Design review of a minibinder for cytidine deaminase

Target, cytidine deaminase: MDYKELAQKAIDAKSKAVATYSNFHVGSAILTKAGKIYQGANIENSSYGLTICAERTAVFTAVLDGEREFEAVAIASDLDGFCSPCGACRQVLLDLCGKDVDIVLVDSKSNLRTYKLQELIPHSFGEENLK

Starting binder, 93 residues: HSFDEVIELLFEAAKDDPEQRKGLEWLIYEHGGHESHPLQMVLQAVNGDKAALRKALRRFRRMLRNIPDTPDNREFRQALRAIIRVLERELNQ

Backbone model:
């Protein structure tokens, strides 16, 4: 699957971020099985733990528009290298998109690196380690 | 540096500061989970050049100044202090 368009949508979405405290912009774009693309960006909160990652805003937008089956999620950020989804976003994407969804990481030079989501859940500490 | 090595640097920097240790535990194990965006920023900064370290340090100092000093931000603000300490040490090597 060629994800060049999806990656560009993720890059473009960085400008939608509400990065009040960090000035760190993350953009995301999710491709549905139906071929639709939804964008997301990080939205920071004054209670910082309530900050919502770009991947979550993208998938929630798609779900609220009635989409339930997903092909890929692209992530671009202000990092020079690749920005992988955080643990919380990996769990949300697992629940909503499934273990076989493609995660497309985009670096500052628009190079792409693609993984299956299941490859990005590398350290199962067991649920007792998360209590 | 690997991600695990960054975590070790952070806890070493906070070893004599119980509040910073508690903040790091919140950041690493509760907020965002493993590989949260602040931790990914530290990873890339310590693996970059001094310009990358200075850029990350400016960003984290800005966050510490601007994130409200309230009980619900206490852990994150302490984690930021530990991060800043690590980045300062790396910059001075």
């Amino acid at each position: 699957m060629d994800y060049k368009e999806l990656a560009q949508k993720a890059i473009d979405a960085k400008s939608k971020a509400v990065a009040t405290y960090s000035n760190f912009h993350v953009g995301s774009a999710i491709l549905t099985k139906a071929g639709k693309i939804y964008q997301g960006a990080n939205i920071e909160n004054s209670s910082y733990g309530l900050t919502i990652c770009a991947e979550r805003t993208a998938v929630f937008t798609a779900v609220l528009d009635g989409e339930r089956e997903f092909e890929a999620v692209a992530i671009a950020s202000d990092l020079d290298g690749f920005c992988s989804p955080c643990g919380a976003c990996r769990q949300v994407l697992l629940d909503l998109c499934g273990k076989d969804v493609d995660i497309v990481l985009v670096d500052s030079k628009s190079n792409l690196r693609t993984y299956k989501l299941q490859e990005l859940i590398p350290h199962s500490f067991g649920e007792e380690n998360l209590k | 540096h690997s991600f695990d090595e960054v975590i070790e640097l952070l806890f070493e920097a906070a070893k004599d500061d119980p509040e910073q240790r508690k903040g790091l535990e919140w950041l690493i194990y509760e907020h965002g989970g493993h590989e949260s965006h602040p931790l990914q920023m530290v990873l890339q900064a310590v693996n970059g050049d001094k310009a990358a370290l200075r850029k990350a340090l400016r960003r984290f100092r800005r966050m510490l100044r601007n994130i409200p000093d309230t009980p619900d931000n206490r852990e994150f603000r302490q984690a930021l202090r530990a991060i800043i300490r690590v980045l300062e040490r790396e910059l001075n090597q």

The site on the target is mostly loop. One stretch, Thr20 to Phe24, carries the rings of Tyr21 and Phe24, while another, Asp78 to Cys86, offers Leu79 and exposed backbone groups. Around them lie Ser46 to Gly49, strand residue Val26, and the charged helix residues Glu55 and Arg90. All structures and outcomes here are computed, and none is measured in an assay. Every mutation is in the binder, and each step is compared with the current lead, initially the starting design.

Step 1. Phe60Tyr alters a residue with no steady target contact, and Asn73Asp replaces an amide hydrogen-bonded to the backbone of target Ser46 and Tyr48. The calculation strongly disfavors the pair. The binder cannot be placed reliably, so new contacts are unknown. Aspartate lacks asparagine's hydrogen-bond donor, a plausible cause, though Tyr60 may also disturb the fold.

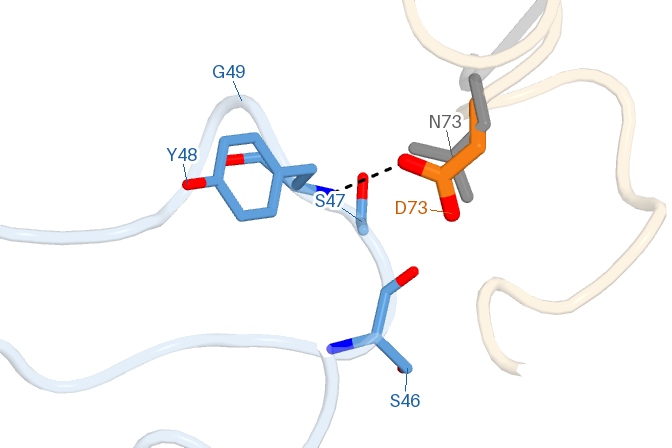
Asn73Asp beside target Ser46 to Gly49, with the old side chain gray, the new one orange and target residues blue. Throughout, dashed lines are the polar contacts of just the one model drawn; some don't hold up in repeat predictions, and the text doesn't count them.

Step 2. Gln44Val replaces a residue that lies against target Leu79 and bonds to the Gly81 and Phe82 backbone. Ile67Val, Pro68Asp and Phe76Leu alter residues that together cover target Tyr21, Ser46 and Tyr48. Predicted binding diminishes sharply. Val44 keeps only Leu79, Val67 loses Tyr48 and Asp68 leaves Tyr21, although Leu76 still meets Tyr48. Lost hydrogen bonds and thinner packing may both contribute.

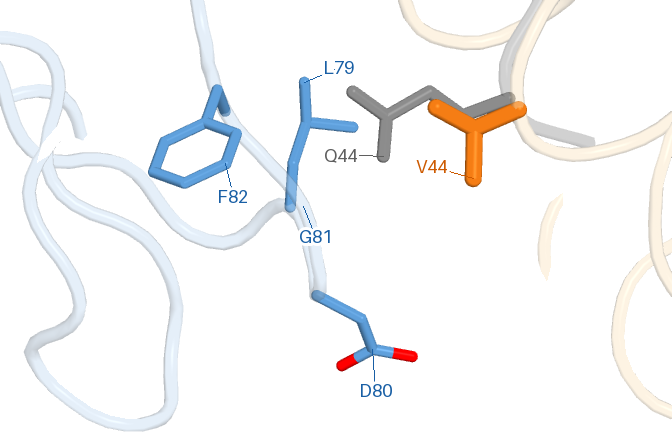
Gln44Val beside target Leu79, Asp80, Gly81 and Phe82.

Step 3. Gln40Ser shortens a side chain bonded to the target Ser84 backbone. Arg59His replaces one that bonds to the Ser22 and Asn23 backbone and rests on Phe24. The step is predicted to be neutral, and the lead stands. The binder shifts and those bonds disappear, but its Met41 gains target Leu79 and its Asn66 gains Tyr21, perhaps in compensation.

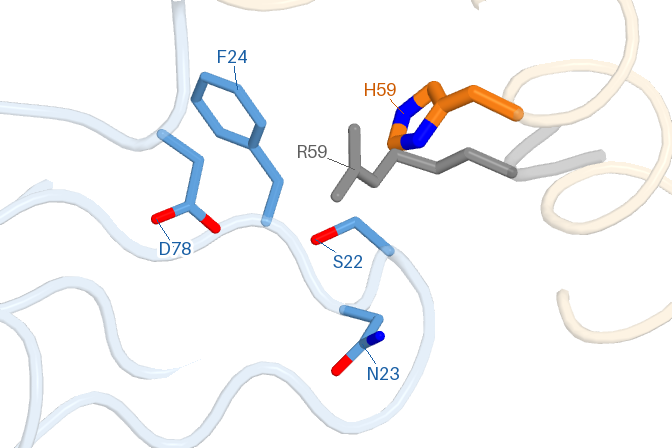
Arg59His near target Ser22, Asn23, Phe24 and Asp78.

Step 4. His37Arg and Met41Gln fall in helix 3, where both old residues touch target Phe24 and the histidine also meets Val26 and Cys53. The pair is predicted to be beneficial and becomes the current lead. Arg37 forms a salt bridge with target Glu55, contacts Cys83 and bonds to the Ser84 backbone, while Gln41 spans Phe24 and Leu79. Reaching the acid with a long, positive side chain probably helps, but neither mutation is tested alone.

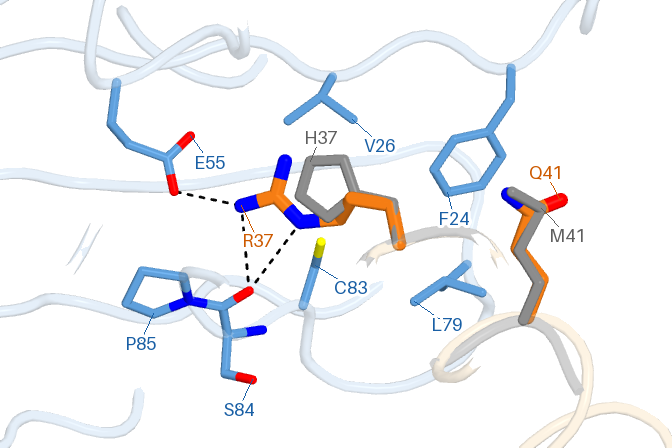
His37Arg and Met41Gln among target Phe24, Glu55, Leu79, Cys83 and Ser84.

Step 5. Phe3Tyr lies outside the interface. Gly32Ser alters a residue with backbone bonds to target Gly87 and Ala88, Ile67Lys one against Tyr21 and Tyr48, and Asp72Ser one grazing Ser47. The calculation disfavors the set. Those contacts survive, and Lys67 and Ser72 add hydrogen bonds to target Asn45 and Ser47, but binder Pro68 loses Tyr21. The contacts do not clearly explain the decline.

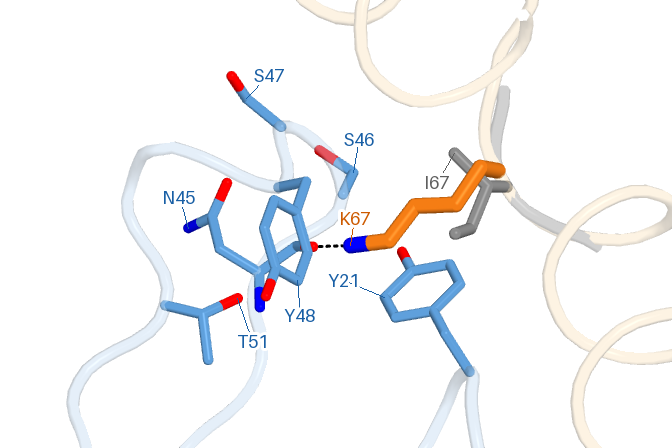
Ile67Lys near target Tyr21, Asn45 and Tyr48.

Step 6. Glu35Arg and Arg37Glu swap the charges of the residues paired with target Arg90 and Glu55, respectively. The swap is predicted to be deleterious. Arg35 now sits near Arg90 and Glu37 near Glu55. The binder's net charge is unchanged, so the likely cause is local repulsion replacing attraction.

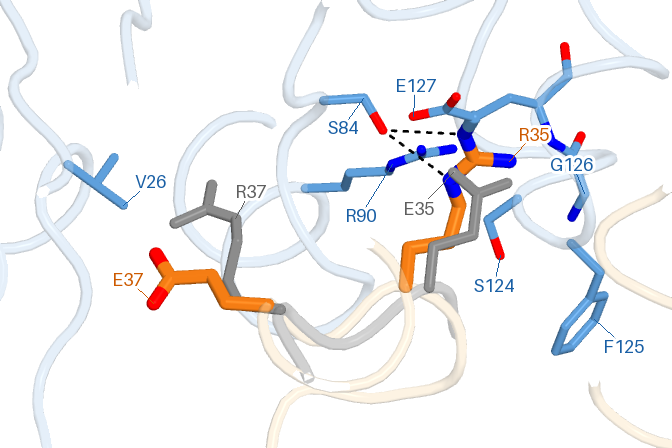
Arg37Glu and Glu35Arg with target Val26, Ser84 and Arg90.

Step 7. His34Gln changes a residue whose backbone bonds to target Gly87. Met63Phe, Asn66Lys and Ile67Leu surround the target tyrosines: the methionine touches Ser22 and Tyr48, the asparagine brushes Tyr21, and the isoleucine meets both rings. These mutations are predicted to boost binding, and all four join the current lead. Phe63 adds Tyr21 to the methionine's partners, Lys66 settles against Tyr21, and Leu67 keeps both rings. Fuller burial of Tyr21 plausibly outweighs the bond lost at Gln34, though the credit cannot be divided.

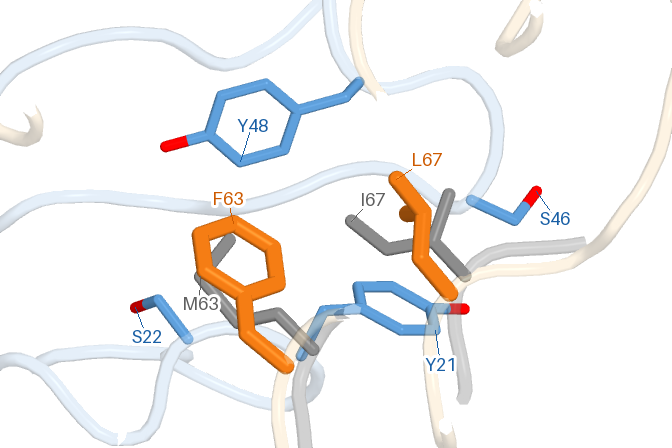
Met63Phe and Ile67Leu with target Tyr21, Ser22, Ser46 and Tyr48.

Step 8. Gln41Phe puts a ring where the amide meets target Phe24 and Leu79, and Asn73Leu removes the side chain bonded to the Ser46 and Tyr48 backbone. The result is predicted to be highly deleterious. No dependable binding arrangement emerges. Leucine cannot satisfy those backbone groups, and Phe41 may crowd its neighbors.

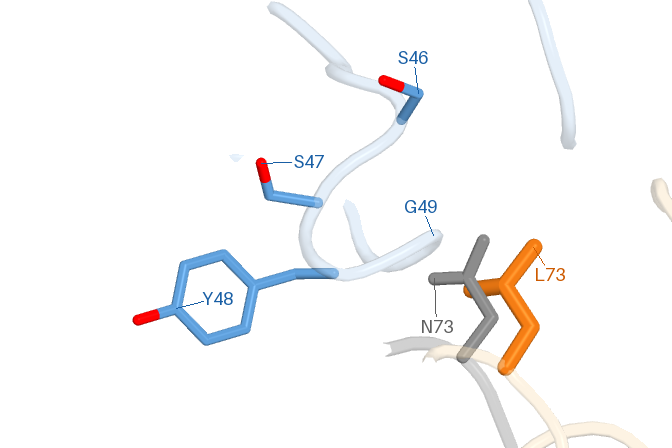
Asn73Leu beside target Ser46 to Gly49.

Step 9. Glu35Arg reverses the charge that pairs with target Arg90 and bonds to Ser84, while Phe76Tyr adds a hydroxyl to a ring against Tyr48. This combination is heavily disfavored by the calculation. Tyr76 keeps its partner, but Arg35 faces Arg90, and binder Trp26, His31 and Gly32 lose their hold on target Gly49 and Gly87. Repulsion may displace this region, although the hydroxyl could carry its own cost.

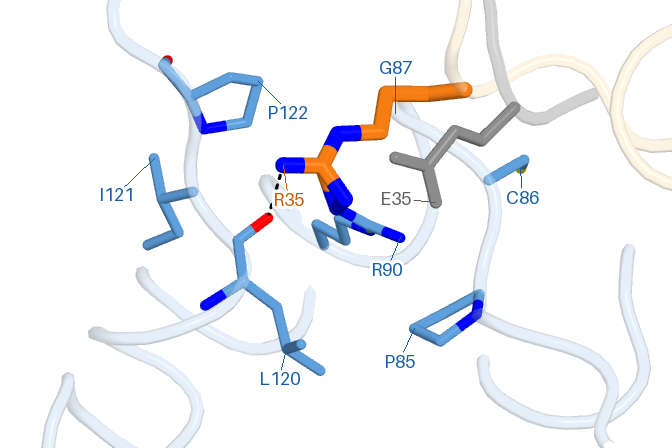
Glu35Arg near target Cys86, Gly87 and Arg90.

Step 10. Phe3Tyr, off the interface, accompanies Arg37Leu at the bridge to target Glu55, Gln44Glu at the Gly81 and Phe82 backbone, and Phe63Val at Tyr21, Ser22 and Tyr48. Predicted binding is about unchanged, so the lead is kept. Leu37 touches only Val26, Val63 loses Tyr48, and Glu44 bonds to the Asp80 and Gly81 backbone despite Asp80's like charge. Binder Gln34 and Arg59 gain bonds to target Gly87 and Ser22, which may offset the losses. The Glu55 bridge appears dispensable in this combination.

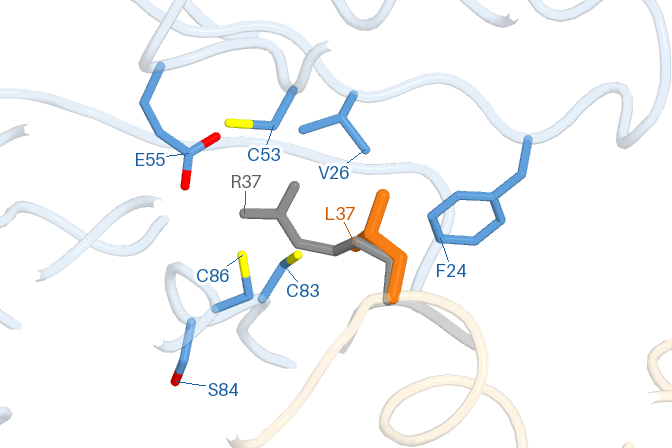
Arg37Leu among target Phe24, Val26, Glu55 and Cys83.

Step 11. Gln40Tyr and Asn73Trp put aromatics in place of amides bonded to the target backbone, the first at Ser84 and the second at Ser46 and Tyr48. The calculation goes strongly against them. It finds no trustworthy placement for the binder. Either ring may be too bulky for a position so close to the target's main chain.

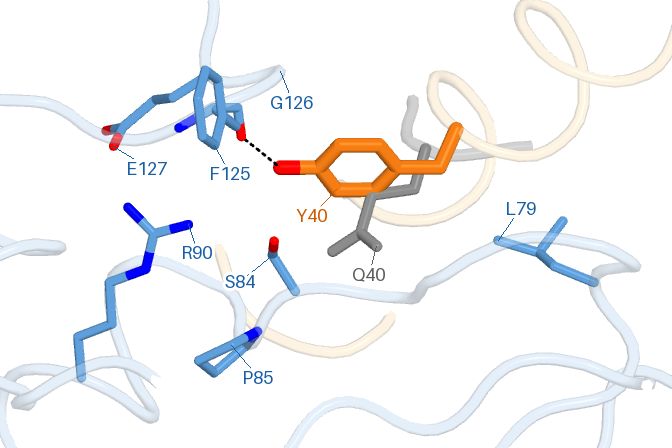
Gln40Tyr near target Leu79, Ser84, Pro85 and Arg90.

Step 12. Arg37His changes the partner of target Glu55, and Arg62Ile a residue skimming Asn23. Phe63Leu and Lys66His alter residues against Tyr21, with the phenylalanine also reaching Ser22 and Tyr48. A large loss of binding is predicted. His37 lacks the salt bridge and Leu63 misses Tyr48, while His66 keeps Tyr21 and Ile62 only grazes it. Similar losses are tolerated in step 10, so they are an incomplete explanation.

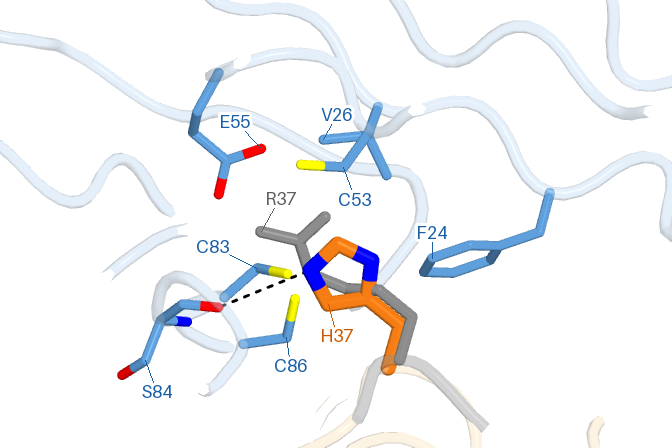
Arg37His among target Val26, Glu55, Cys83 and Ser84.

Step 13. Phe63Leu removes the ring touching target Tyr21, Ser22 and Tyr48, and Asp72Phe enlarges the residue against Ser47. Together they are predicted to diminish binding greatly. Leu63 again misses Tyr48, Phe72 hardly meets Ser47, and binder Arg37 and Pro68 lose packing. Since valine is tolerated at 63 in step 10, leucine's shape or a ring facing polar Ser47 may be the problem.

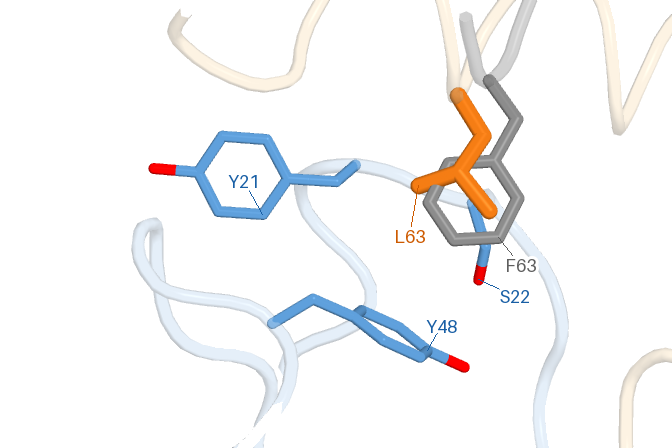
Phe63Leu with target Tyr21, Ser22 and Tyr48.

Step 14. Arg37Val and Gln41Asn shorten the residues reaching target Glu55, Phe24 and Leu79. Asn73Ser and Phe76Met alter the backbone bonding and ring packing around Tyr48. The set is predicted to be severely deleterious. The binder shifts: Val37 has no salt bridge, Asn41 loses Phe24 and Ser73 makes neither backbone bond, though Met76 retains Tyr48. Shorter side chains probably loosen both patches at once.

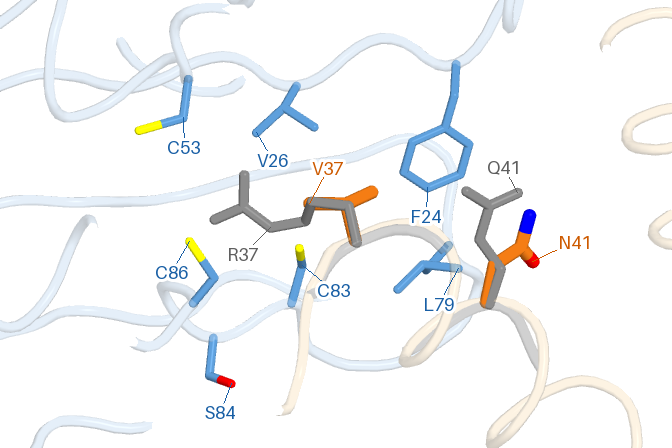
Arg37Val and Gln41Asn near target Phe24, Val26 and Leu79.

Step 15. Lys66Arg changes a residue lying along target Tyr21, and Asp72Tyr one against Ser47. The pair is disfavored by the calculation. Arg66 keeps Tyr21 and adds a bond to the Thr20 backbone, whereas Tyr72 makes only glancing contact. As in step 13, a ring at 72 may suit the small, polar Ser47 poorly.

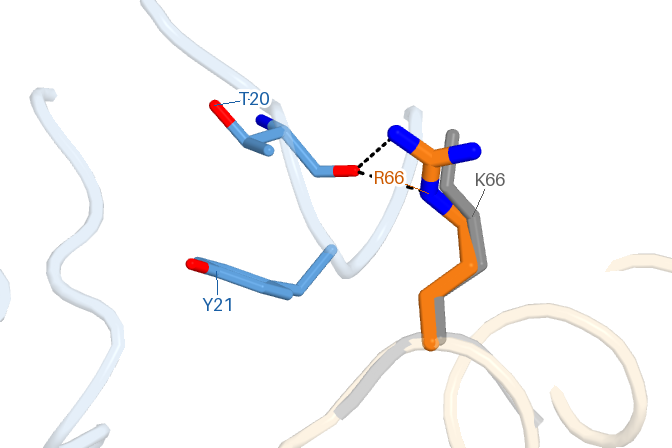
Lys66Arg beside target Thr20 and Tyr21.

Step 16. Phe63Met restores the original residue against target Tyr21, Ser22 and Tyr48, and Asn73Leu removes the amide bonded to Ser46 and Tyr48. Binding is predicted to fall steeply. Met63 keeps the phenylalanine's partners, but Leu73 merely rests on Ser47, and binder Leu67 loses Tyr48. Because earlier leads carry Met63, the missing amide is the likelier cause.

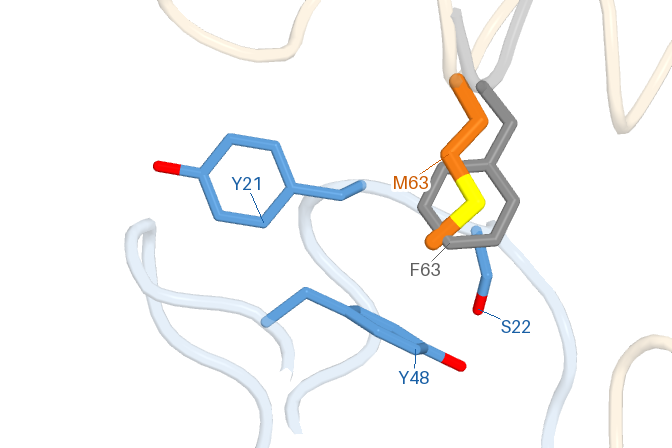
Phe63Met with target Tyr21, Ser22 and Tyr48.

Step 17. Glu35Thr neutralizes the residue paired with target Arg90 and Ser84, and Arg62Leu replaces a marginal contact with Asn23. The step is predicted to be deleterious. Thr35 touches Cys86 and Arg90 and bonds to the Gly87 backbone, Leu62 has no steady partner, and binder Trp26 and His31 leave target Gly49. These new contacts seem not to replace the salt bridge.

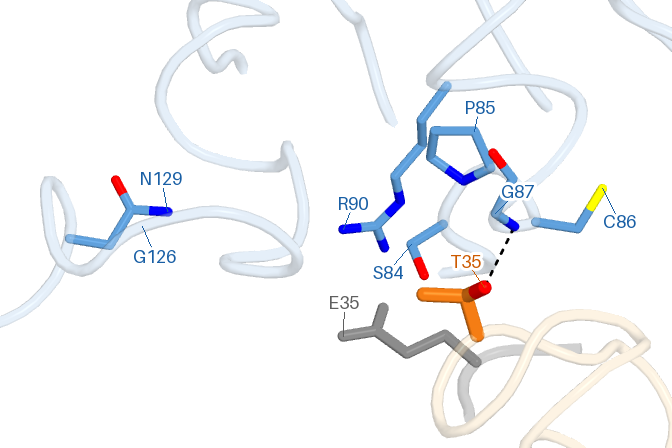
Glu35Thr near target Ser84, Cys86, Gly87 and Arg90.

The best design is the lead from step 7, carrying His34Gln, His37Arg, Met41Gln, Met63Phe, Asn66Lys and Ile67Leu. The calculation favors it far above the start and models its interface with confidence.

Final binder: HSFDEVIELLFEAAKDDPEQRKGLEWLIYEHGGQESRPLQQVLQAVNGDKAALRKALRRFRRFLRKLPDTPDNREFRQALRAIIRVLERELNQ

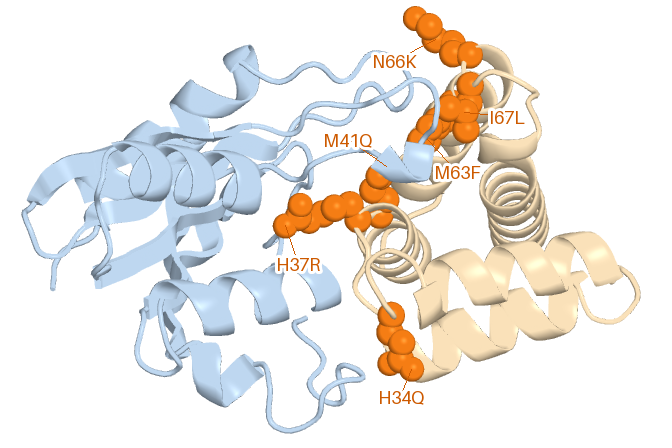
The final complex, with the target pale blue, the binder pale orange and side chains that differ from the start as orange spheres.

The predictions favor precise polar contacts alongside good cover of the target's aromatic rings, although no mutation is tested alone. The most consistent signal is binder Asn73, whose amide bonds to the target Ser46 and Tyr48 backbone: every step replacing it is strongly disfavored. An acid at binder position 35 is preferred opposite target Arg90. Arginine at 37 suits target Glu55 and is favored together with Gln41, though one neutral variant does without it.

Around target Tyr21 and Tyr48, the calculation favors binder Phe63, Leu67, Pro68 and Phe76, with Lys66 lying along Tyr21. At binder position 44, a long polar side chain can reach the backbone around target Gly81, while the contacts of Gln40 and Arg59 appear more negotiable. The predictions advise against like charges facing target Arg90 or Glu55, any of the tested replacements for Asn73 and, more tentatively, aromatics at binder position 72, leucine at 63 and substitutes for Phe76.